Engineer: The target is a KaiC-like domain-containing protein from the Asgard group.

Target sequence: MHLNELVINTGGLYVPNWKAIFEDLKTSEQTFTVYLRYMQKDTLAKIINVRVFEVHDDYVKLENPSGFGILAYEDVLYLVIPKM

Starting minibinder: MEEELKELAKLLAEVIAEKEGLPVDVSKAKVIVHEDDGLLFVIFPFPGGKSIIVVFNEDNVTVIVDMGKDGQKQEVYENAEEAAEAYKKLLSQ

Here is the predicted structure of the unmutated complex.
């Protein structure tokens, strides 16, 4: 079991399935914040209070009242999904 | 409290780096606080735009190993102690 061996050897780390996660967030129409894997002005870049507009194989199109943008999954670090 | 969490993150990053064979210098941690989101990020960068990141929130700890173009792996633990125990078991084999 190559994948299972990697998970065991790495303490259970796994490759996130961002596409599936964003598909769920689109279906539930949830607003969330995305932290990105790079810095901006001495902090992590983030995109606040967005919703999913379209989900694609290697990127997601996000929207808020001010506009929209395209975000490659490789740039995603962490999501904050508000409860309720 | 942030200093305690930073020190826990350093210990965890050392164990992760040893097990994964990563050239991480834990003394070069960057601490980022996002009070509005209730988050503390402790970031341990290493060559090639890569890093180990430990994220603390109210409920749990997320460990992220970001290998840049080679992808990233992550896992959520109930707390830093649970994360450290998982990696310490691997080291003792």

Analyst: All structures and effects on binding here are a model's predictions, plausible but not measured.

Engineer: What does binder Val65 to Leu do? The valine rests against the target's Leu13.

Analyst: Predicted affinity is about the same, so the starting design remains the current lead. Leucine also meets target Leu13, and its extra carbon apparently adds little.

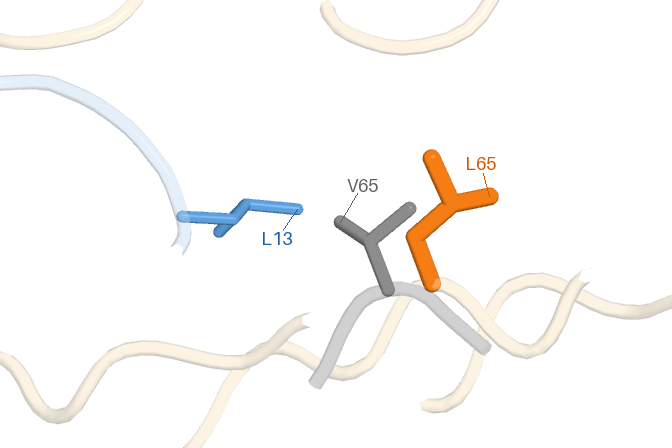
Binder Val65 to Leu beside target Leu13, with the old side chain gray, the new one orange and target residues blue. Each close-up shows one of several predicted models, with close polar atoms joined by dashes; the discussion ignores those that don't recur across predictions.

Engineer: What about binder Phe41 to Glu, Asp66 to Tyr and Leu90 to Val? Phe41 contacts the target's Tyr35 and Leu44, Asp66 forms a salt bridge with its Arg37, and Leu90 touches its Ile8.

Analyst: Predicted affinity decreases sharply, and the binder has no reliable placement. Putting a charge on a hydrophobic patch and removing a salt bridge could both hurt, but their effects can't be separated.

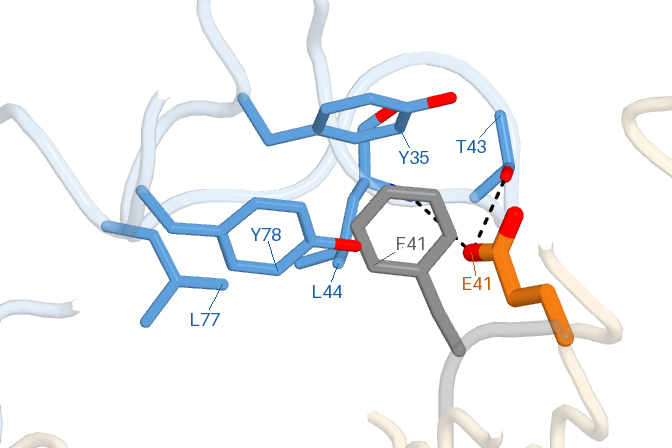
Binder Phe41 to Glu with target Tyr35, Thr43, Leu44, Leu77 and Tyr78.

Engineer: And binder Leu90 to Ile alone, at that contact with target Ile8?

Analyst: It ranks lower. Isoleucine has no lasting hold on the target, and binder His34 also loses its contacts, though others form. Branching next to the backbone may suit this helix position less well.

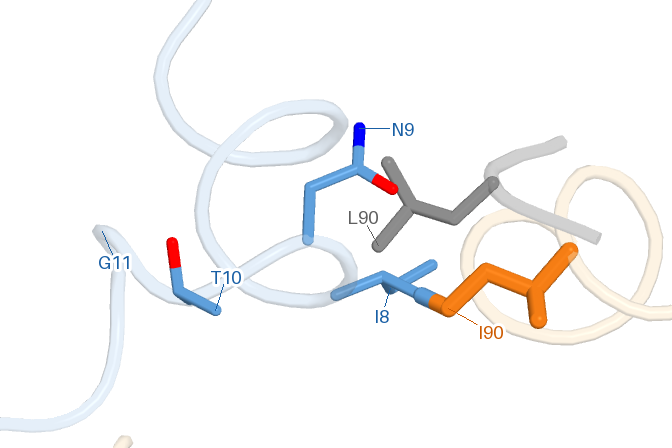
Binder Leu90 to Ile with target Ile8, Asn9, Thr10 and Gly11.

Engineer: Take binder Glu20 to Asp, Ile43 to Glu and Asp66 to Asn. Glu20 has no regular partner, Ile43 touches target Leu44, and Asp66 pairs with target Arg37.

Analyst: Together they are predicted to weaken binding. Binder Glu43 only grazes target Met39, and neutral Asn66 only brushes target Arg37. Losing either the hydrophobic contact or the charge pair could be responsible.

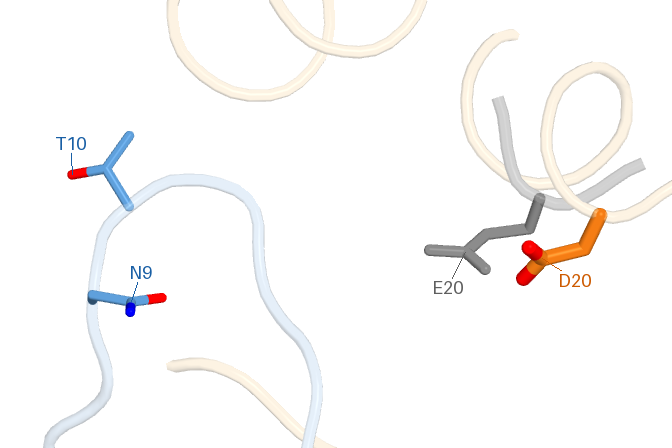
Binder Glu20 to Asp near target Asn9 and Thr10.

Engineer: Binder Lys30 lies against target Met39. How does Lys30 to Tyr fare?

Analyst: It comes out level in the prediction and isn't kept. The ring touches the same methionine, seemingly just standing in for lysine's hydrocarbon stem.

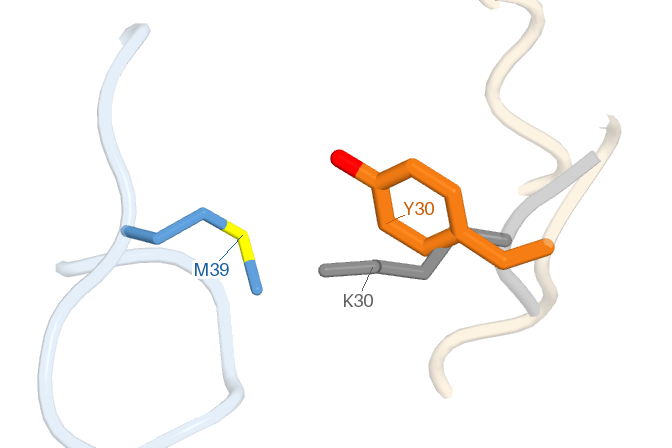
Binder Lys30 to Tyr beside target Met39.

Engineer: What about binder Leu39 to Phe? The leucine contacts the target's Tyr35 and Tyr78.

Analyst: That variant ranks far lower. Phenylalanine touches target Tyr78 and Val80 but leaves Tyr35, which also loses its contacts with binder His34 and its hydrogen bond to binder Asp37. The ring is probably too bulky to fit without disturbing its neighbors.

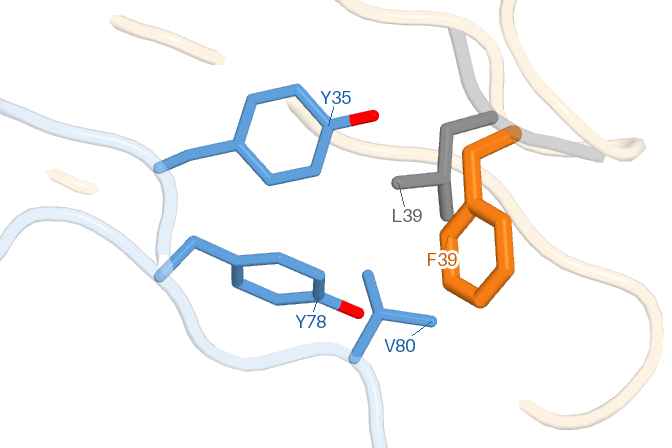
Binder Leu39 to Phe with target Tyr35, Tyr78 and Val80.

Engineer: Suppose binder Leu39 to Phe comes with Val55 to His and Asp66 to Glu. Val55, like Leu39, touches target Tyr78, and Asp66 pairs with target Arg37.

Analyst: It falls far behind in the prediction, with no trustworthy arrangement of the complex. The phenylalanine is costly by itself, so this says little about the other mutations.

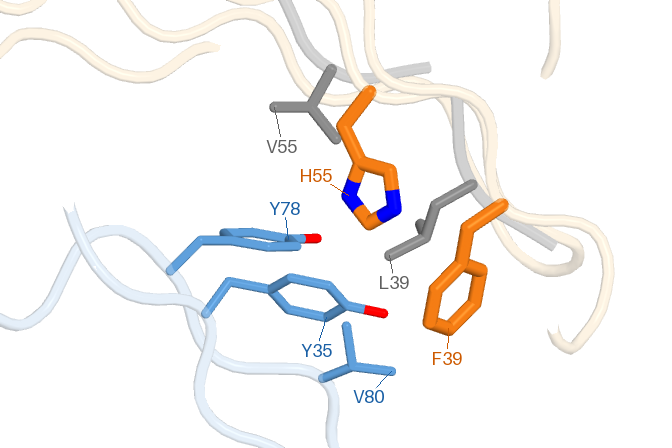
Binder Val55 to His and Leu39 to Phe with target Tyr35, Tyr78 and Val80.

Engineer: What about binder Lys10 to His, Val15 to Leu, His34 to Glu and Pro45 to Arg? Only His34 engages the target consistently, touching Tyr35 and hydrogen bonding to Thr43.

Analyst: Predicted affinity increases, and this becomes the current lead. The binder shifts, with Glu34 touching target Thr43 and hydrogen bonding to the backbone of target Leu44. Binder Arg45 reaches target Met39, while His10 and Leu15 make no sustained contact. A carboxylate suits a backbone NH, and arginine's long stem can lie along a methionine, but no single mutation can take the credit.

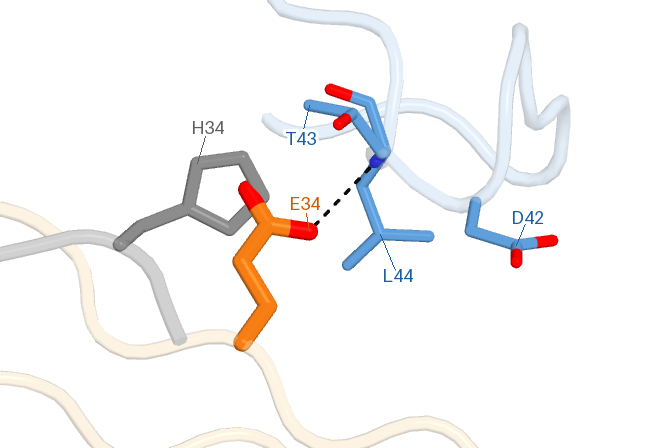
Binder His34 to Glu with target Asp42, Thr43 and Leu44, the old binder superposed on the new pose.

Engineer: On that lead, consider binder Asn57 to Asp, Gln74 to Trp and Glu75 to Ile. Asn57 hydrogen bonds to target Tyr78. Gln74 touches target Tyr14 and Pro16, with a backbone-to-backbone hydrogen bond to Tyr14. Glu75 contacts target Gly12 and Leu13.

Analyst: The variant ranks lower. Those interactions all persist, and the tryptophan also reaches target Leu3, Trp18 and Tyr78. The contacts don't explain the drop, but touching more of the target clearly needn't improve the prediction.

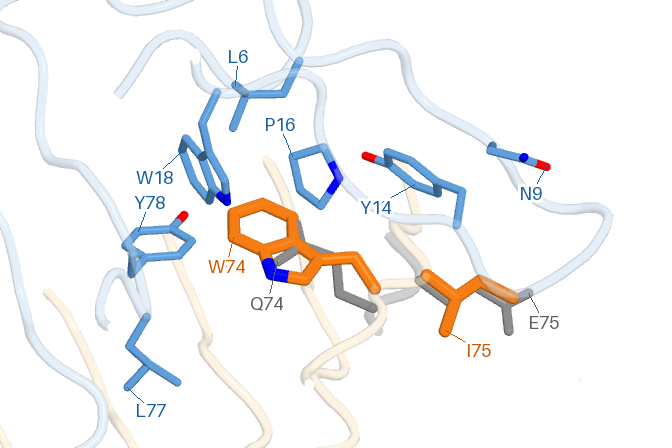
Binder Gln74 to Trp and Glu75 to Ile with target Leu6, Asn9, Tyr14, Pro16, Trp18, Leu77 and Tyr78.

Engineer: And binder Gln74 to Val alone, against target Tyr14 and Pro16?

Analyst: Predicted affinity decreases. Valine keeps both contacts and the backbone bond, though binder Arg45 leaves target Met39. Glutamine's length or polar tip may matter, but the local contacts give no clear reason.

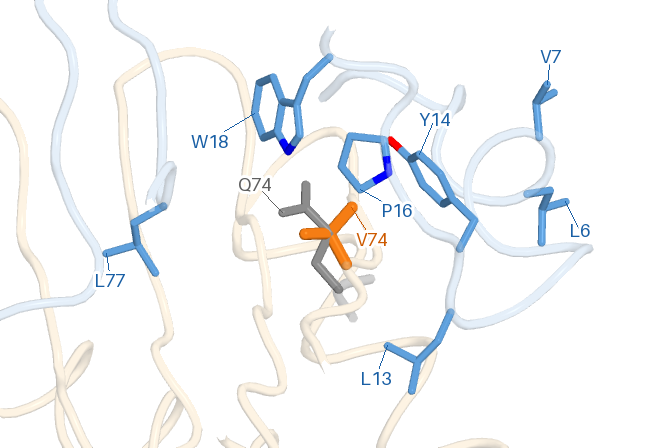
Binder Gln74 to Val with target Leu6, Val7, Leu13, Tyr14, Pro16, Trp18 and Leu77.

Engineer: What of binder Glu34 to Gln, Phe41 to Met, Asn57 to Ser and Gln74 to Asn? On the target, Glu34 holds Thr43 and Leu44, Phe41 touches Tyr35 and Leu44, Asn57 bonds to Tyr78, and Gln74 pairs with Tyr14 beside Pro16.

Analyst: They are predicted to weaken binding greatly, and the binder moves. Its Gln34 keeps the hydrogen bond, but Met41 loses target Leu44, Ser57 loses target Tyr78, and Asn74 lacks the backbone pairing. Several anchors loosen at once, which probably adds up.

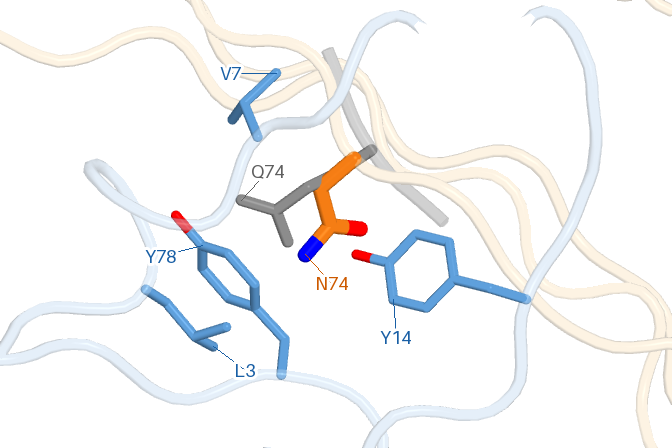
Binder Gln74 to Asn with target Leu3, Val7, Tyr14 and Tyr78, the old binder superposed on the new pose.

Engineer: Binder Lys73 runs along the target's Leu13, Tyr14 and Val15. What does Lys73 to Ile do?

Analyst: It comes out behind in the prediction. Isoleucine reaches only target Leu13, and binder Val65 loses that residue. Lysine's long, flexible chain likely covers this loop better than a short, branched one.

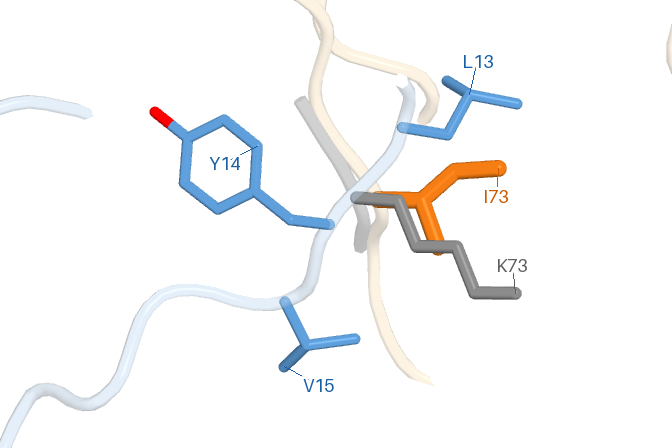
Binder Lys73 to Ile with target Leu13, Tyr14 and Val15.

Engineer: How about binder Gln74 to Ala, again at target Tyr14 and Pro16?

Analyst: This ranks lower. The backbone bond survives, but the packing against both residues disappears, suggesting that the side chain contributes too.

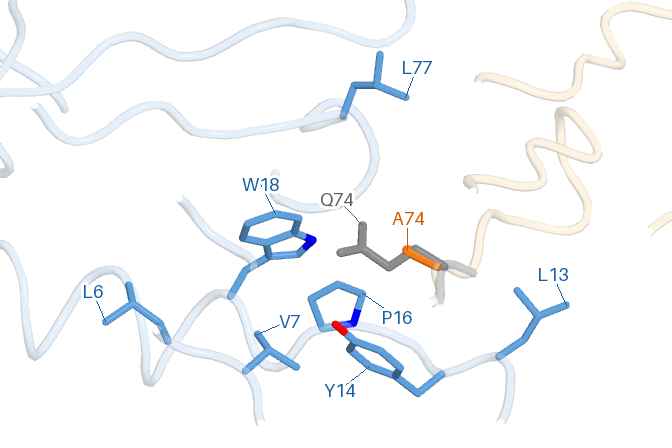
Binder Gln74 to Ala with target Leu6, Val7, Leu13, Tyr14, Pro16, Trp18 and Leu77.

Engineer: And binder Gln72 to Pro? This loop glutamine hydrogen bonds to the target's backbone at Glu74 and Val76.

Analyst: It is predicted to strengthen binding and becomes the current lead. Proline gives up those bonds and nestles against target Arg37 and Leu77. Binder Phe41 gains target Tyr78 and binder Ile53 gains target Leu77, though binder Leu39 leaves target Tyr35. The ring may stiffen the loop while supplying a nonpolar surface.

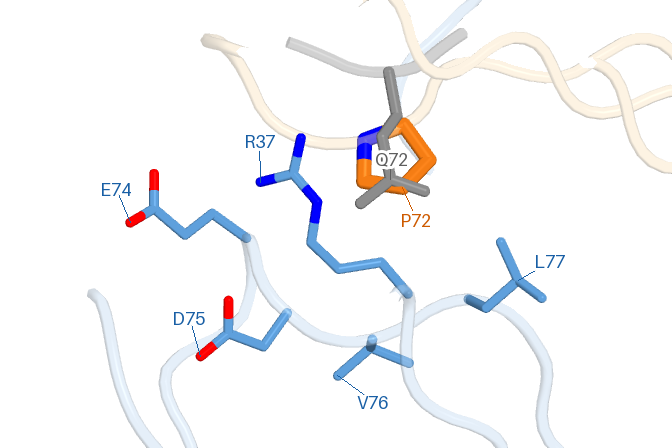
Binder Gln72 to Pro with target Arg37, Glu74, Asp75, Val76 and Leu77.

Engineer: What does binder Gln74 to Pro do? The glutamine sits in a strand, hydrogen bonded to target Tyr14 and touching Pro16.

Analyst: Predicted affinity drops steeply, and the binder's position becomes uncertain. Proline has no backbone NH and fits strands poorly, so it probably breaks the pairing with target Tyr14.

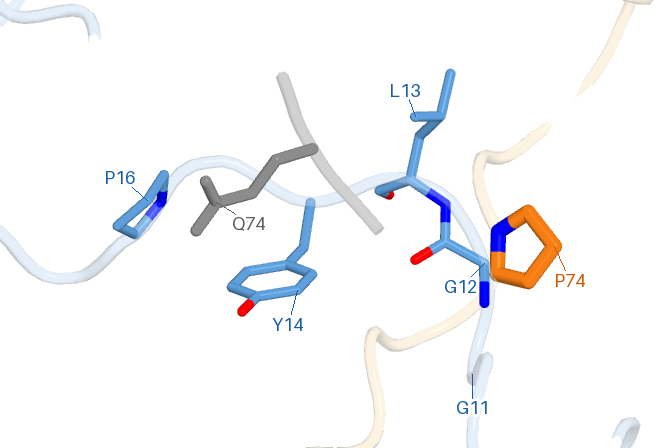
Binder Gln74 to Pro with target Gly11, Gly12, Leu13, Tyr14 and Pro16, the variant superposed on the earlier pose.

Engineer: Consider binder Leu39 to Ile, Glu78 to Lys and Ala84 to Val. Leu39 touches target Tyr78, and the others have no regular target partner.

Analyst: This variant comes out ahead in the prediction and is the new current lead. Binder Ile39 touches target Tyr78 and Val80, while Lys78 and Val84 still have no partner. Phenylalanine reached that same pair, so any benefit from isoleucine would more likely reflect its compact, strand-friendly shape. The other mutations could also contribute indirectly.

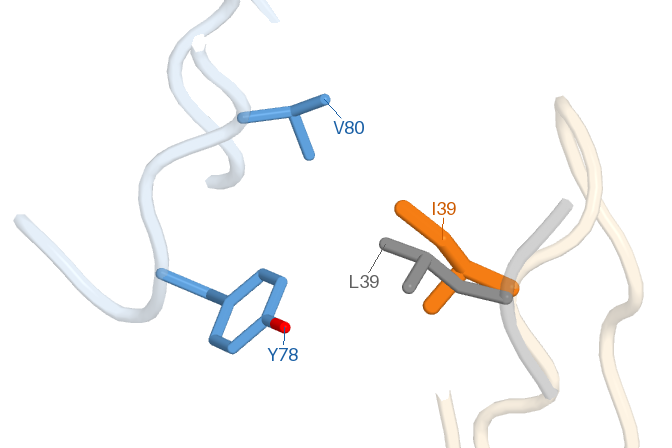
Binder Leu39 to Ile with target Tyr78 and Val80.

Engineer: What about binder Val55 to Gly, where the valine meets target Tyr78?

Analyst: It ranks much lower. Glycine loses that contact, probably leaving a gap beside the aromatic ring and making the binder's strand more flexible.

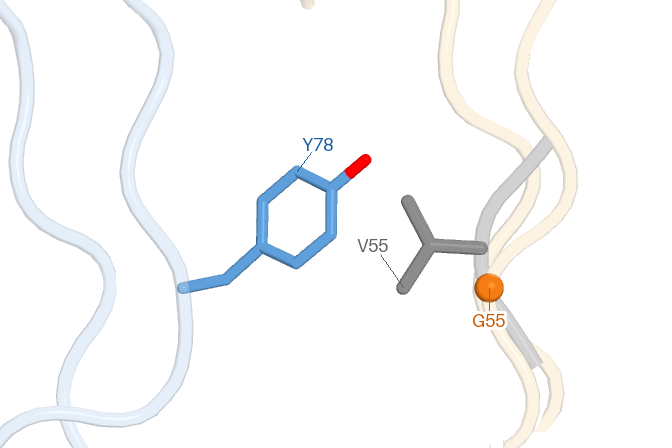
Binder Val55 to Gly beside target Tyr78.

Engineer: Binder Lys30 now forms a salt bridge with target Asp42. What does Lys30 to Arg do?

Analyst: Predicted affinity is essentially unchanged, and the current lead stays. Arginine holds no persistent contact, so that bridge appears to be worth little.

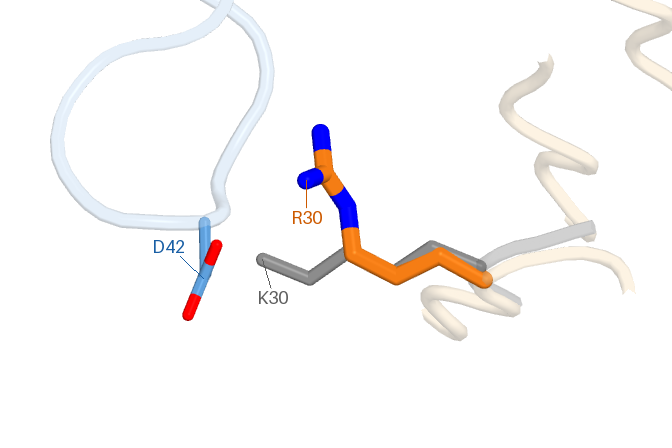
Binder Lys30 to Arg beside target Asp42.

Engineer: Which design is best overall?

Analyst: The one carrying binder Lys10 to His, Val15 to Leu, His34 to Glu, Leu39 to Ile, Pro45 to Arg, Gln72 to Pro, Glu78 to Lys and Ala84 to Val. It ranks far higher than the start, and its interface is predicted with confidence.

Final sequence: MEEELKELAHLLAELIAEKEGLPVDVSKAKVIVEEDDGILFVIFRFPGGKSIIVVFNEDNVTVIVDMGKDGPKQEVYKNAEEAVEAYKKLLSQ

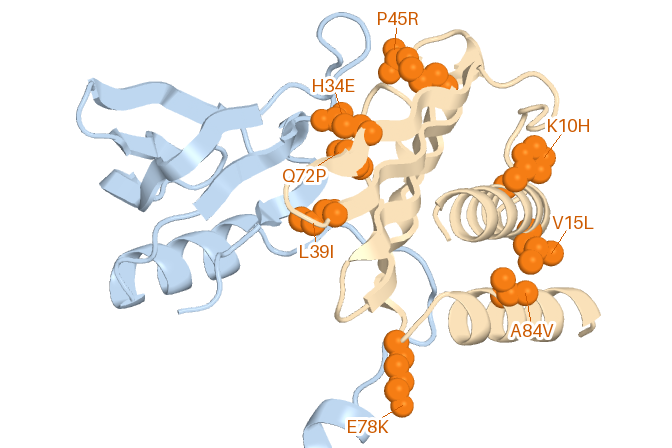
The final complex, with the target pale blue, the binder pale orange and side chains that differ from the start as orange spheres.

Engineer: So what does this target want from a binder?

Analyst: The predictions favor a well-fitted hydrophobic sheet over the target's Tyr35, Leu44, Leu77 and Tyr78. On the binder, that means a compact aliphatic residue at 39, Val55 against target Tyr78, and probably Phe41 and Ile43, which are only changed alongside other mutations.

Along the target's Leu13 to Pro16 loop, they favor the binder's long Lys73 and its Gln74, with the backbone bond to target Tyr14 intact. Proline suits binder loop position 72, against target Arg37 and Leu77.

The favored design also has polar anchors, though none is tested alone: binder Glu34 to the backbone of target Leu44, binder Asn57 to target Tyr78, and binder Asp66 to target Arg37. Binder positions 30 and 65 tolerate the substitutions tried.

The predictions argue against a bulky ring at binder position 39, glycine at 55, a short branched chain at 73 and probably acids at 41 or 43. They also disfavor replacing binder Gln74, especially with proline.